The starting design was a nanobody directed at ErpA, an iron-sulfur cluster insertion protein from an Actinomycetota bacterium, and it had no well-defined position on that target. All structures and binding outcomes described here were computed, not measured. Residues are numbered sequentially along each chain, without an antibody numbering scheme, and belong to the binder unless assigned to the target.

Target sequence: MSETLTHTVDLTEVARDKVRALIEAEANEELRLRIEVKTGGCSGFIYQLFFDEELSESDAVRDFNGVQVVVDMKSVPYLDGASIDYEDTIQKQGFTIDNPNAQSTCACGDSFG

Starting nanobody: QVQLVESGGGLVQPRGSLRLSCAASGFTLSNVTISWYRQAPGKEREMVSTINWLLDEENYSDSVKGRFTISRDNAKNTVYLHMNSLKPEDTAVYYCNARLGSRYPWGQGTQVTVSS

Computed backbone of the complex, before any changes:
């Protein structure tokens, strides 16, 4: 009848707890964490991370104890083995993405000979 | 009600600068991703810049990278697009958009015209 597509993106406990707190603050239990990837840019990939209540039949979903992470089908292969973490330090308070597929020499200096 | 209002557009000479504003009402910008889009006559609406609150990151399309800067002022519930080194190709109606759940409120747009 229905099939739930899945993906391999992981969500650490710290990140999951932060997402849950943010969704509760919005008072909208239909929100899911969506990650999208575009190729290009200095680091090789450009990520978009946001809350979304829409779900398409082509979306892949993973559940982390009531927190769902959604990846569109086009982004899935670029995020294989990636992990979403949350950093709460003096230098940064925000989510981070550790993506082994993003290892590239394509930084801003890719044309230096 | 949920609303975005753009302002700051106008007529400017090539290589000039403008600052666009996107003021939000009815919701708080601190938990959403805000994007600037533009649409020239006869063309599709295209993404210009995005400020991603969750990643604490800013992104730009290749056509504006290095010339435009997006920023926000949470105290004023406003996002800005600082446009420098303007070209005739930047002539368009500029819109801001918020991604909040399934609803994407759009502003009415603000016209930017670059000509000499």
């Amino acid at each position: 009848m229905s099939e739930t597509l899945t993906h391999t993106v992981d969500l650490t406990e710290v990140a999951r707890d932060k997402v849950r707190a943010l969704i509760e603050a919005e008072a909208n239990e239909e929100l899911r964490l969506r990650i999208e990837v575009k190729t290009g840019g200095c680091s090789g990939f450009i990520y978009q991370l946001f809350f979304d209540e829409e779900l398409s039949e082509s979306d892949a979903v993973r559940d982390f104890n009531g927190v769902q992470v959604v990846v569109d089908m086009k982004s899935v292969p670029y995020l294989d083995g990636a992990s979403i973490d949350y950093e709460d330090t003096i230098q940064k308070q925000g989510f981070t993405i550790d993506n082994p597929n993003a290892q590239s020499t394509c930084a801003c200096g890719d044309s230096f000979g | 009600q949920v609303q975005l209002v753009e302002s700051g557009g106008g007529l400017v000479q090539p290589r000039g600068s403008l600052r666009l504003s996107c003021a939000a009402s009815g919701f708080t910008l601190s938990n959403v991703t805000i994007s600037w889009y533009r649409q020239a006559p006869g063309k599709e609406r295209e993404m210009v810049s995005t400020i991603n609150w969750l990643l604490d990151e800013e992104n730009y399309s290749d056509s504006v990278k290095g010339r435009f800067t997006i920023s926000r002022d949470n105290a004023k519930n406003t996002v800005y697009l600082h446009m420098n080194s303007l070209k005739p190709e930047d002539t368009a109606v500029y819109y801001c958009n918020a991604r909040l759940g399934s609803r994407y409120p759009w502003g009415q747009g603000t016209q930017v015209t670059v000509s000499s």

Round 1 tried D56N in CDR2, and predicted affinity was essentially unchanged. The neutral amide hydrogen-bonded to the backbone of target Q93, but this brought no clear advantage, and the starting design remained the running best.

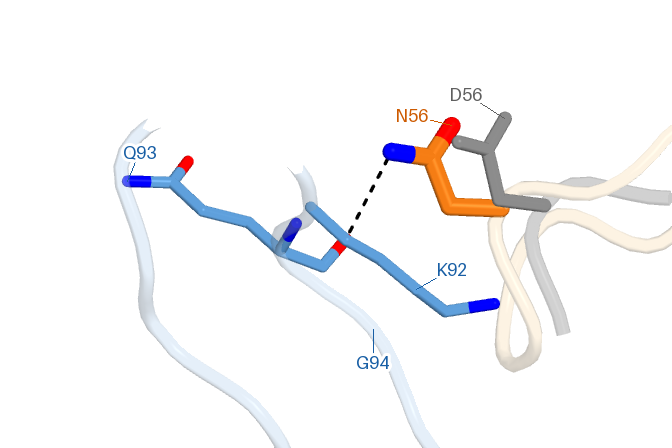
D56N beside target K92, Q93 and G94, with the old side chain in gray, the new one in orange and target residues in blue. These views use one predicted model apiece and draw its polar contacts as dashes; only those that persist from model to model count as bonds in the text.

In round 2, Y104E in CDR3 also left predicted affinity about level. The glutamate that replaced the aromatic ring found no lasting partner on the target, and it was not kept.

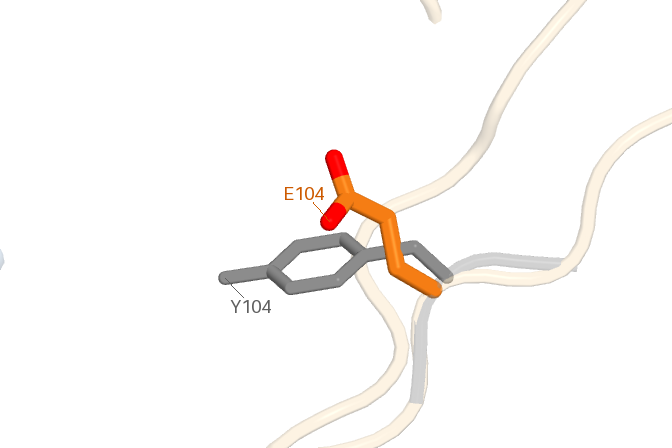
Y104E, with the old binder overlaid on the new pose and no target residue near enough to draw.

Round 3 combined L54V+R99N+S102Y and was predicted to bind worse. It shortened a CDR2 leucine, while CDR3 lost a positive charge and gained a ring. With no reliable pose before or after, contacts could not explain the loss.

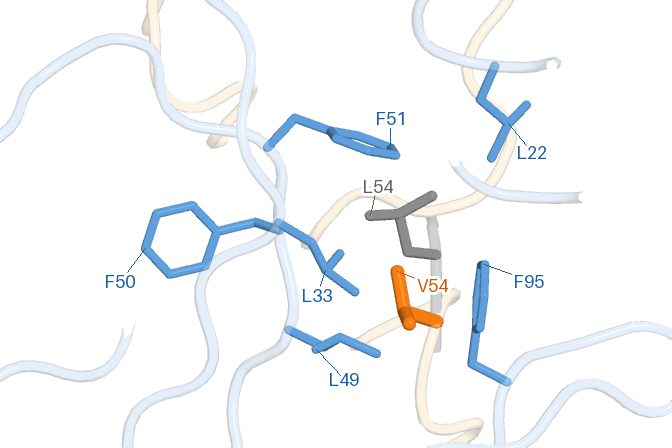
L54V with target L49, F50, F51 and F95.

Round 4 tested L54A alone, and predicted affinity fell. The pose was still uncertain, but cutting leucine back to a methyl group removes most of its nonpolar surface, which suggested that this surface was useful.

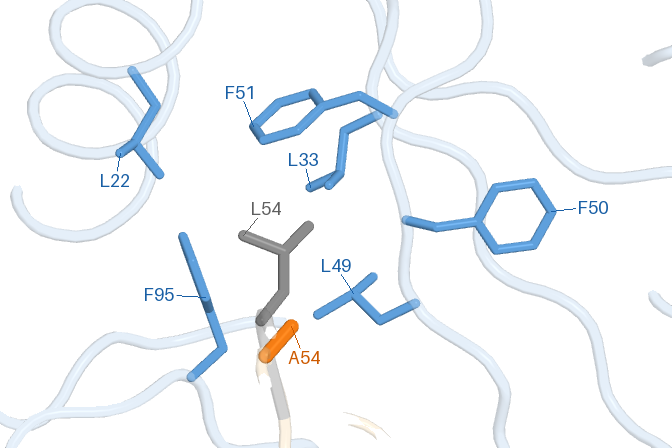
L54A with target L49, F50, F51 and F95.

With L54Y+L55K+R99L in round 5, predicted affinity fell again. Two CDR2 leucines gave way to a polar ring and a charge, and a CDR3 arginine became nonpolar. No dependable pose emerged to tell these effects apart.

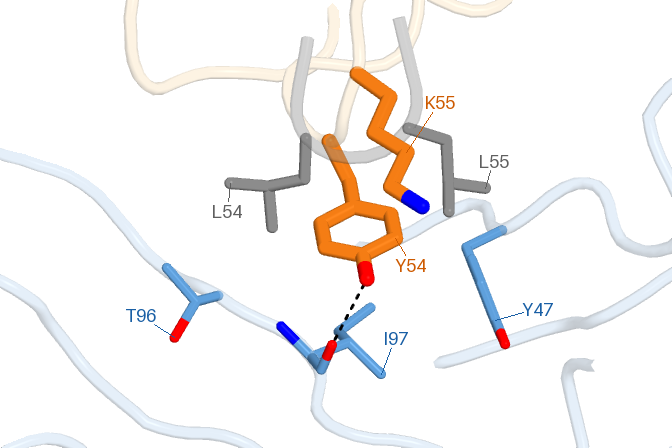
L54Y and L55K near target Y47, T96 and I97, with the old binder overlaid on the new pose.

The round 6 variant, L55V, was predicted to bind worse. Valine is hydrophobic like leucine, but shorter and branched next to the backbone. Reach or shape may therefore have mattered here, although the pose remained unresolved.

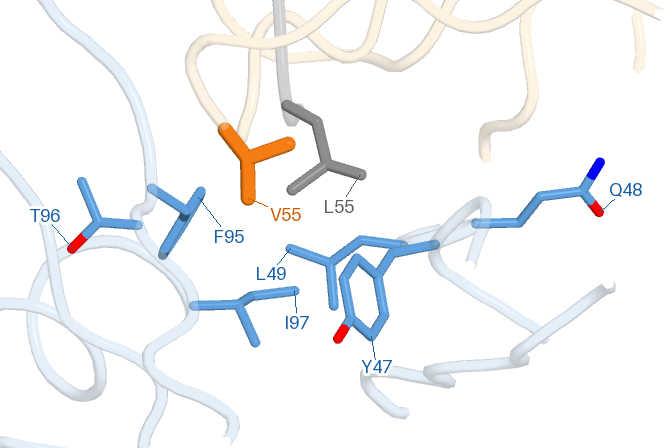
L55V with target Y47, L49, F95 and I97.

Round 7 moved to CDR1 with N31H, which made little difference to predicted affinity. The histidine lay against E26, on a target helix, and hydrogen-bonded to it. As in round 1, a hydrogen bond was not enough to displace the running best.

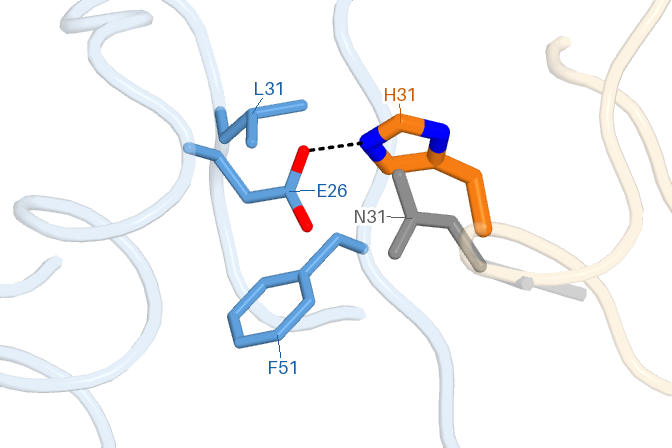
N31H near target E26, L31 and F51, with the old binder overlaid on the new pose.

Round 8 introduced N52F+N59L+S102A, and predicted affinity dropped. Three polar side chains in CDR2 and CDR3 became nonpolar, yet the binder still did not settle, so no contact accounted for the result.

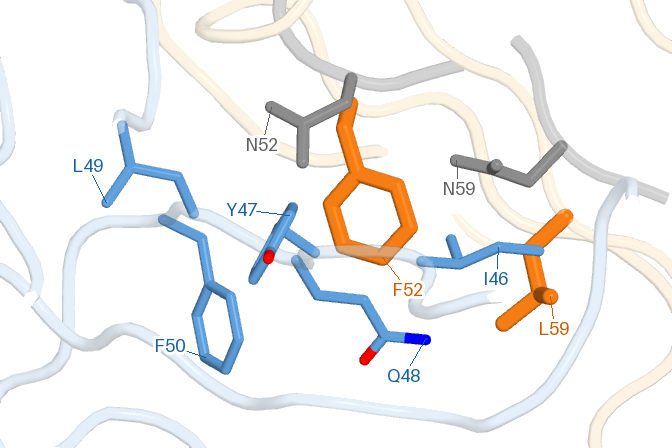
N52F and N59L near target I46, Y47, Q48, L49 and F50.

In round 9, T50A+N59V+S102N was predicted to bind about as well as the start. Two CDR2 positions lost polar groups and a CDR3 serine became an amide, with the pose as uncertain as before. None of the three was kept.

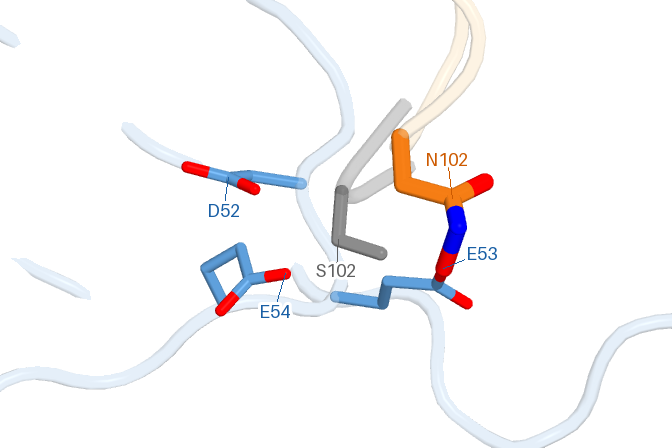
S102N near target D52, E53 and E54.

Round 10 brought N31K+T33D+Y104E, and predicted affinity rose sharply. The binder now had a defined pose. In CDR1, K31 placed a positive charge at the margin of acidic target E26, and D33 grazed target strand residues Q48 and L49. E104 had no persistent contact. Since Y104E alone had changed little, the CDR1 mutations probably contributed, but such light contacts did not fully explain the gain. This variant became the running best.

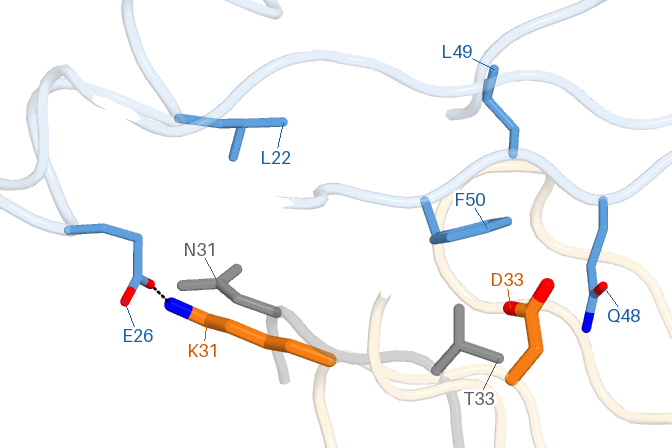
N31K and T33D with target E26, Q48, L49 and F50.

Round 11 added L29A+L55M, and the design was predicted to bind better. Position 29 in CDR1 had no stable target contact in either form. L55 had rested on target Y47, L49, F95 and I97, with a backbone hydrogen bond to target K92, and methionine kept all of these except F95. Its long, flexible chain may have suited this hydrophobic strand surface, but the contacts showed no obvious gain and neither mutation was tested alone. Both were carried forward.

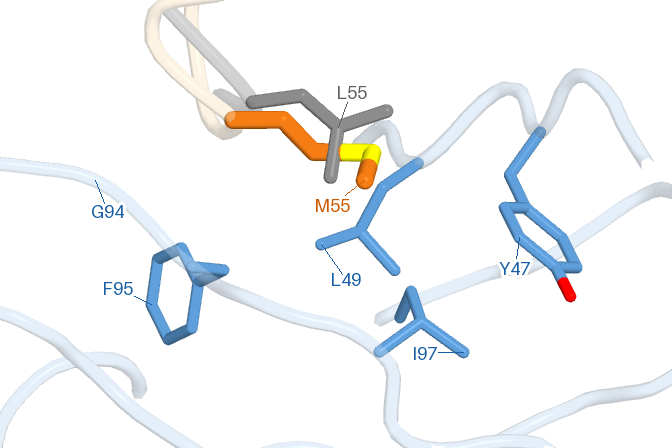
L55M with target Y47, L49, F95 and I97.

Round 12 tried D33V+L54F+N59I, and predicted affinity fell. L54 had nestled among target L49, F50, F51 and F95, its backbone hydrogen-bonded to that of F95, and phenylalanine did the same. V33 leaned on target Q48, and I59 lay against target I46 as asparagine had. Elsewhere, R99 gained a salt bridge with target E36 but stopped packing against target Q48, while W53 left target F51. The larger ring at 54 may have displaced its neighbors, though the other mutations could also have been responsible.

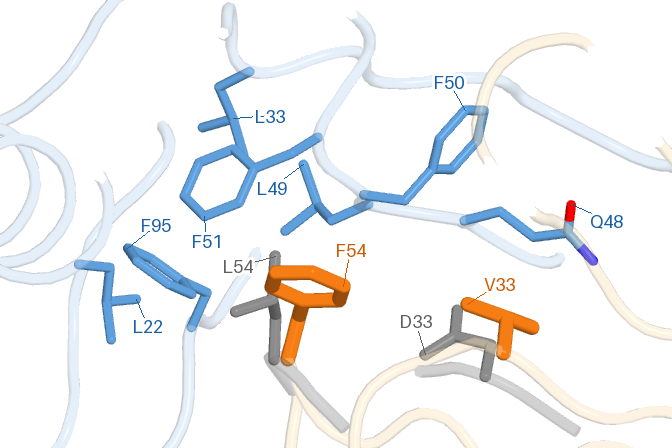
L54F and D33V with target Q48, L49, F50, F51 and F95.

L54V+D56L+S102H, in round 13, was predicted to bind far worse, and the defined pose disappeared. All three positions had been engaged: L54 in its hydrophobic site, D56 against target K92 and hydrogen-bonded to the target Q93 backbone, and S102 against target E54 with a backbone hydrogen bond to target D52. Disturbing them together probably removed too much support.

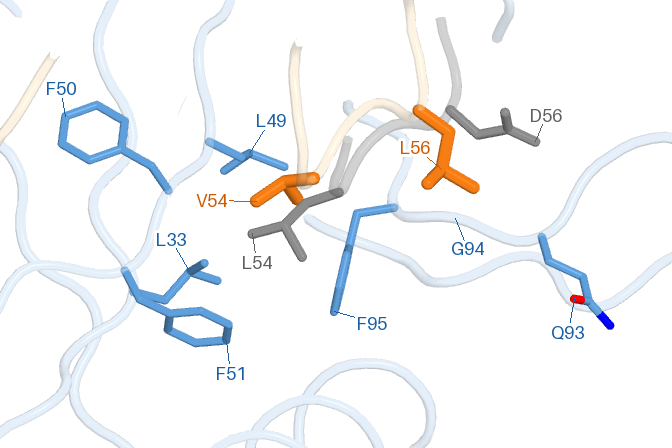
L54V and D56L with target L49, F50, F51, Q93 and F95.

Round 14 made the single CDR2 mutation E57T, and predicted affinity rose. The glutamate had formed a salt bridge with target K92. Threonine gave that up to lie against D110, in a target loop, and hydrogen-bond to it. N52 and M55 also reached target D110, and D62 met target C42. A small neutral hydroxyl plausibly let CDR2 approach an acidic residue that glutamate would repel. T57 joined the running best.

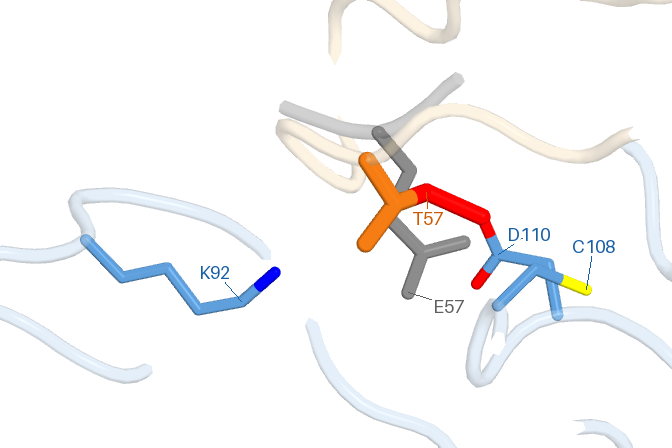
E57T with target K92, C108 and D110.

In round 15, W53Y+D56N+N59L, all in CDR2, was predicted to bind better. Tryptophan had rested on target F51, whereas tyrosine only brushed target L22. N56 preserved the hydrogen bond to the target Q93 backbone. Where N59 had just skimmed target I46, C108 and D110, leucine packed against them, and M55 regained target F95. Better nonpolar packing was a reasonable explanation, but N59L was never isolated and had also been part of the round 8 loss. All three mutations were kept.

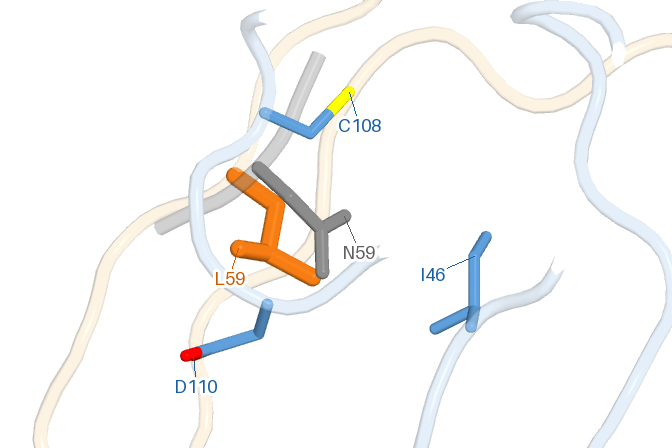
N59L with target I46, C108 and D110.

Round 16 tested N56I+L59K+S102T, and predicted affinity fell steeply. I56 spread across target E87, K92, Q93, G94 and T96 and made a backbone hydrogen bond with target F95, in place of the bond to Q93. K59 retained only target I46, and T102 stayed on target E54 but lost the bond to target D52. Y53 reached target F51, while M55 left target F95 and T57 lost its bond to target D110. The broader contact at 56 apparently could not offset the losses around it.

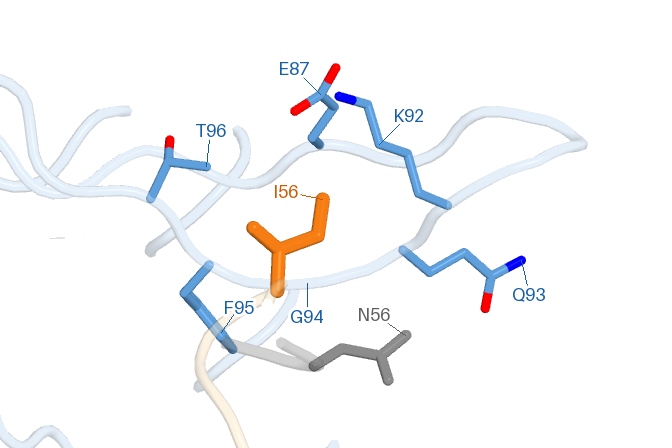
N56I with target E87, K92, Q93, G94, F95 and T96.

L54Y alone, in round 17, was predicted to bind worse. Tyrosine kept the contacts of leucine and added target L22, and M55 picked up target I97. However, K31 lost the salt bridge it had by then formed with target E26, and S102 lost its bond to target D52. The bulkier ring may have shifted the binder enough to break these polar links.

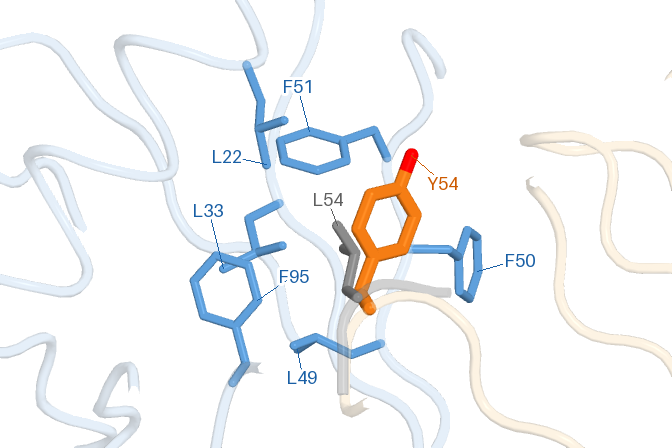
L54Y with target L22, L49, F50, F51 and F95.

Round 18 paired D33R+L54I, and predicted affinity dropped sharply, leaving no reliable pose. D33 had been hydrogen-bonded to target Q48, and arginine reversed its charge and added length. Isoleucine matched leucine in size but moved the branch next to a backbone that had been paired with target F95. Either change could have unsettled the interface.

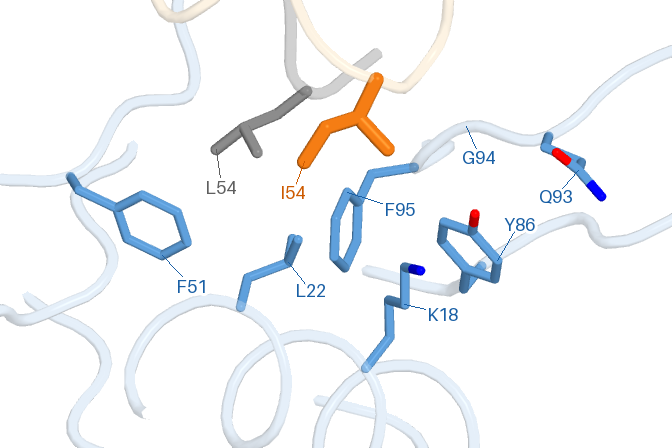
L54I near target L22, F51 and F95, with the variant overlaid on the earlier design's pose.

Round 19 tried Y53T, and predicted affinity fell. The faint contact with target L22 vanished, although N52 gained a hydrogen bond to the target Y47 backbone and M55 reached target I97. These contacts did not explain the loss; the ring may have helped to shape CDR2.

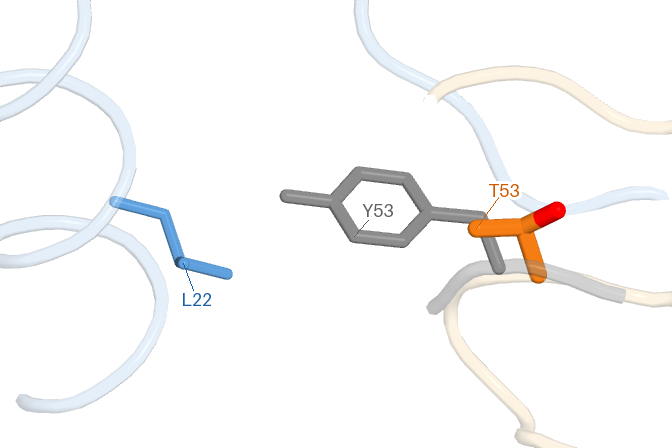
Y53T beside target L22.

The best design overall was therefore that of round 15, carrying L29A+N31K+T33D+W53Y+L55M+D56N+E57T+N59L+Y104E. It had a confidently modelled interface and was predicted to bind far better than the start.

Final nanobody: QVQLVESGGGLVQPRGSLRLSCAASGFTASKVDISWYRQAPGKEREMVSTINYLMNTELYSDSVKGRFTISRDNAKNTVYLHMNSLKPEDTAVYYCNARLGSREPWGQGTQVTVSS

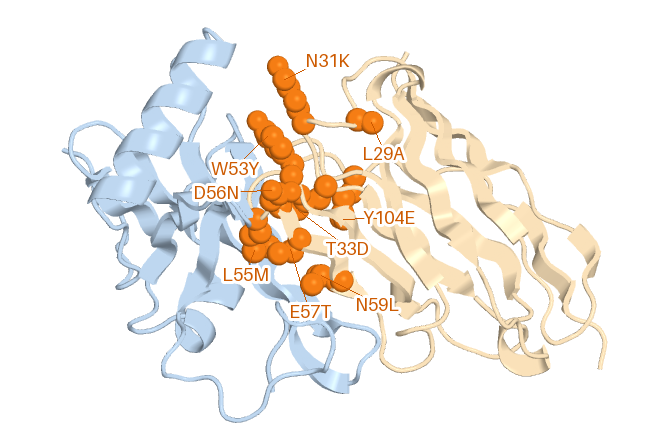
The final complex, with the target in pale blue, the binder in pale orange and side chains that differ from the start as orange spheres.

Against this target, the predictions favored a hydrophobic CDR2 core laid along the strands. Leucine was preferred at 54, among target L49, F50, F51 and F95, with its backbone bonded to F95. The best design supported it with methionine at 55, on target Y47, L49 and F95, and leucine at 59, on target I46, C108 and D110. Between them, the predictions favored small polar side chains: aspartate or asparagine at 56 for the target Q93 backbone, and threonine at 57 for target D110.

Around this core, the favored design used complementary charges and hydrogen bonds, although their separate contributions were not established. K31 paired with target E26, D33 bonded to target Q48, and S102 made a backbone bond to target D52. R99 paired with target E36 and rested on target Q48 and F50. It also lay near the like charge of target K38, which in the final model formed a salt bridge with E104.

The predictions argued against smaller or aromatic residues at 54, valine at 55, glutamate at 57 and threonine at 53. Isoleucine at 54, hydrophobic residues at 56 and arginine at 33 appeared only in combinations with large predicted losses, so the case against each was less direct. Added bulk was not reliably rewarded, and the predictions favored side chains that fitted the hydrophobic surface while leaving the surrounding polar contacts intact.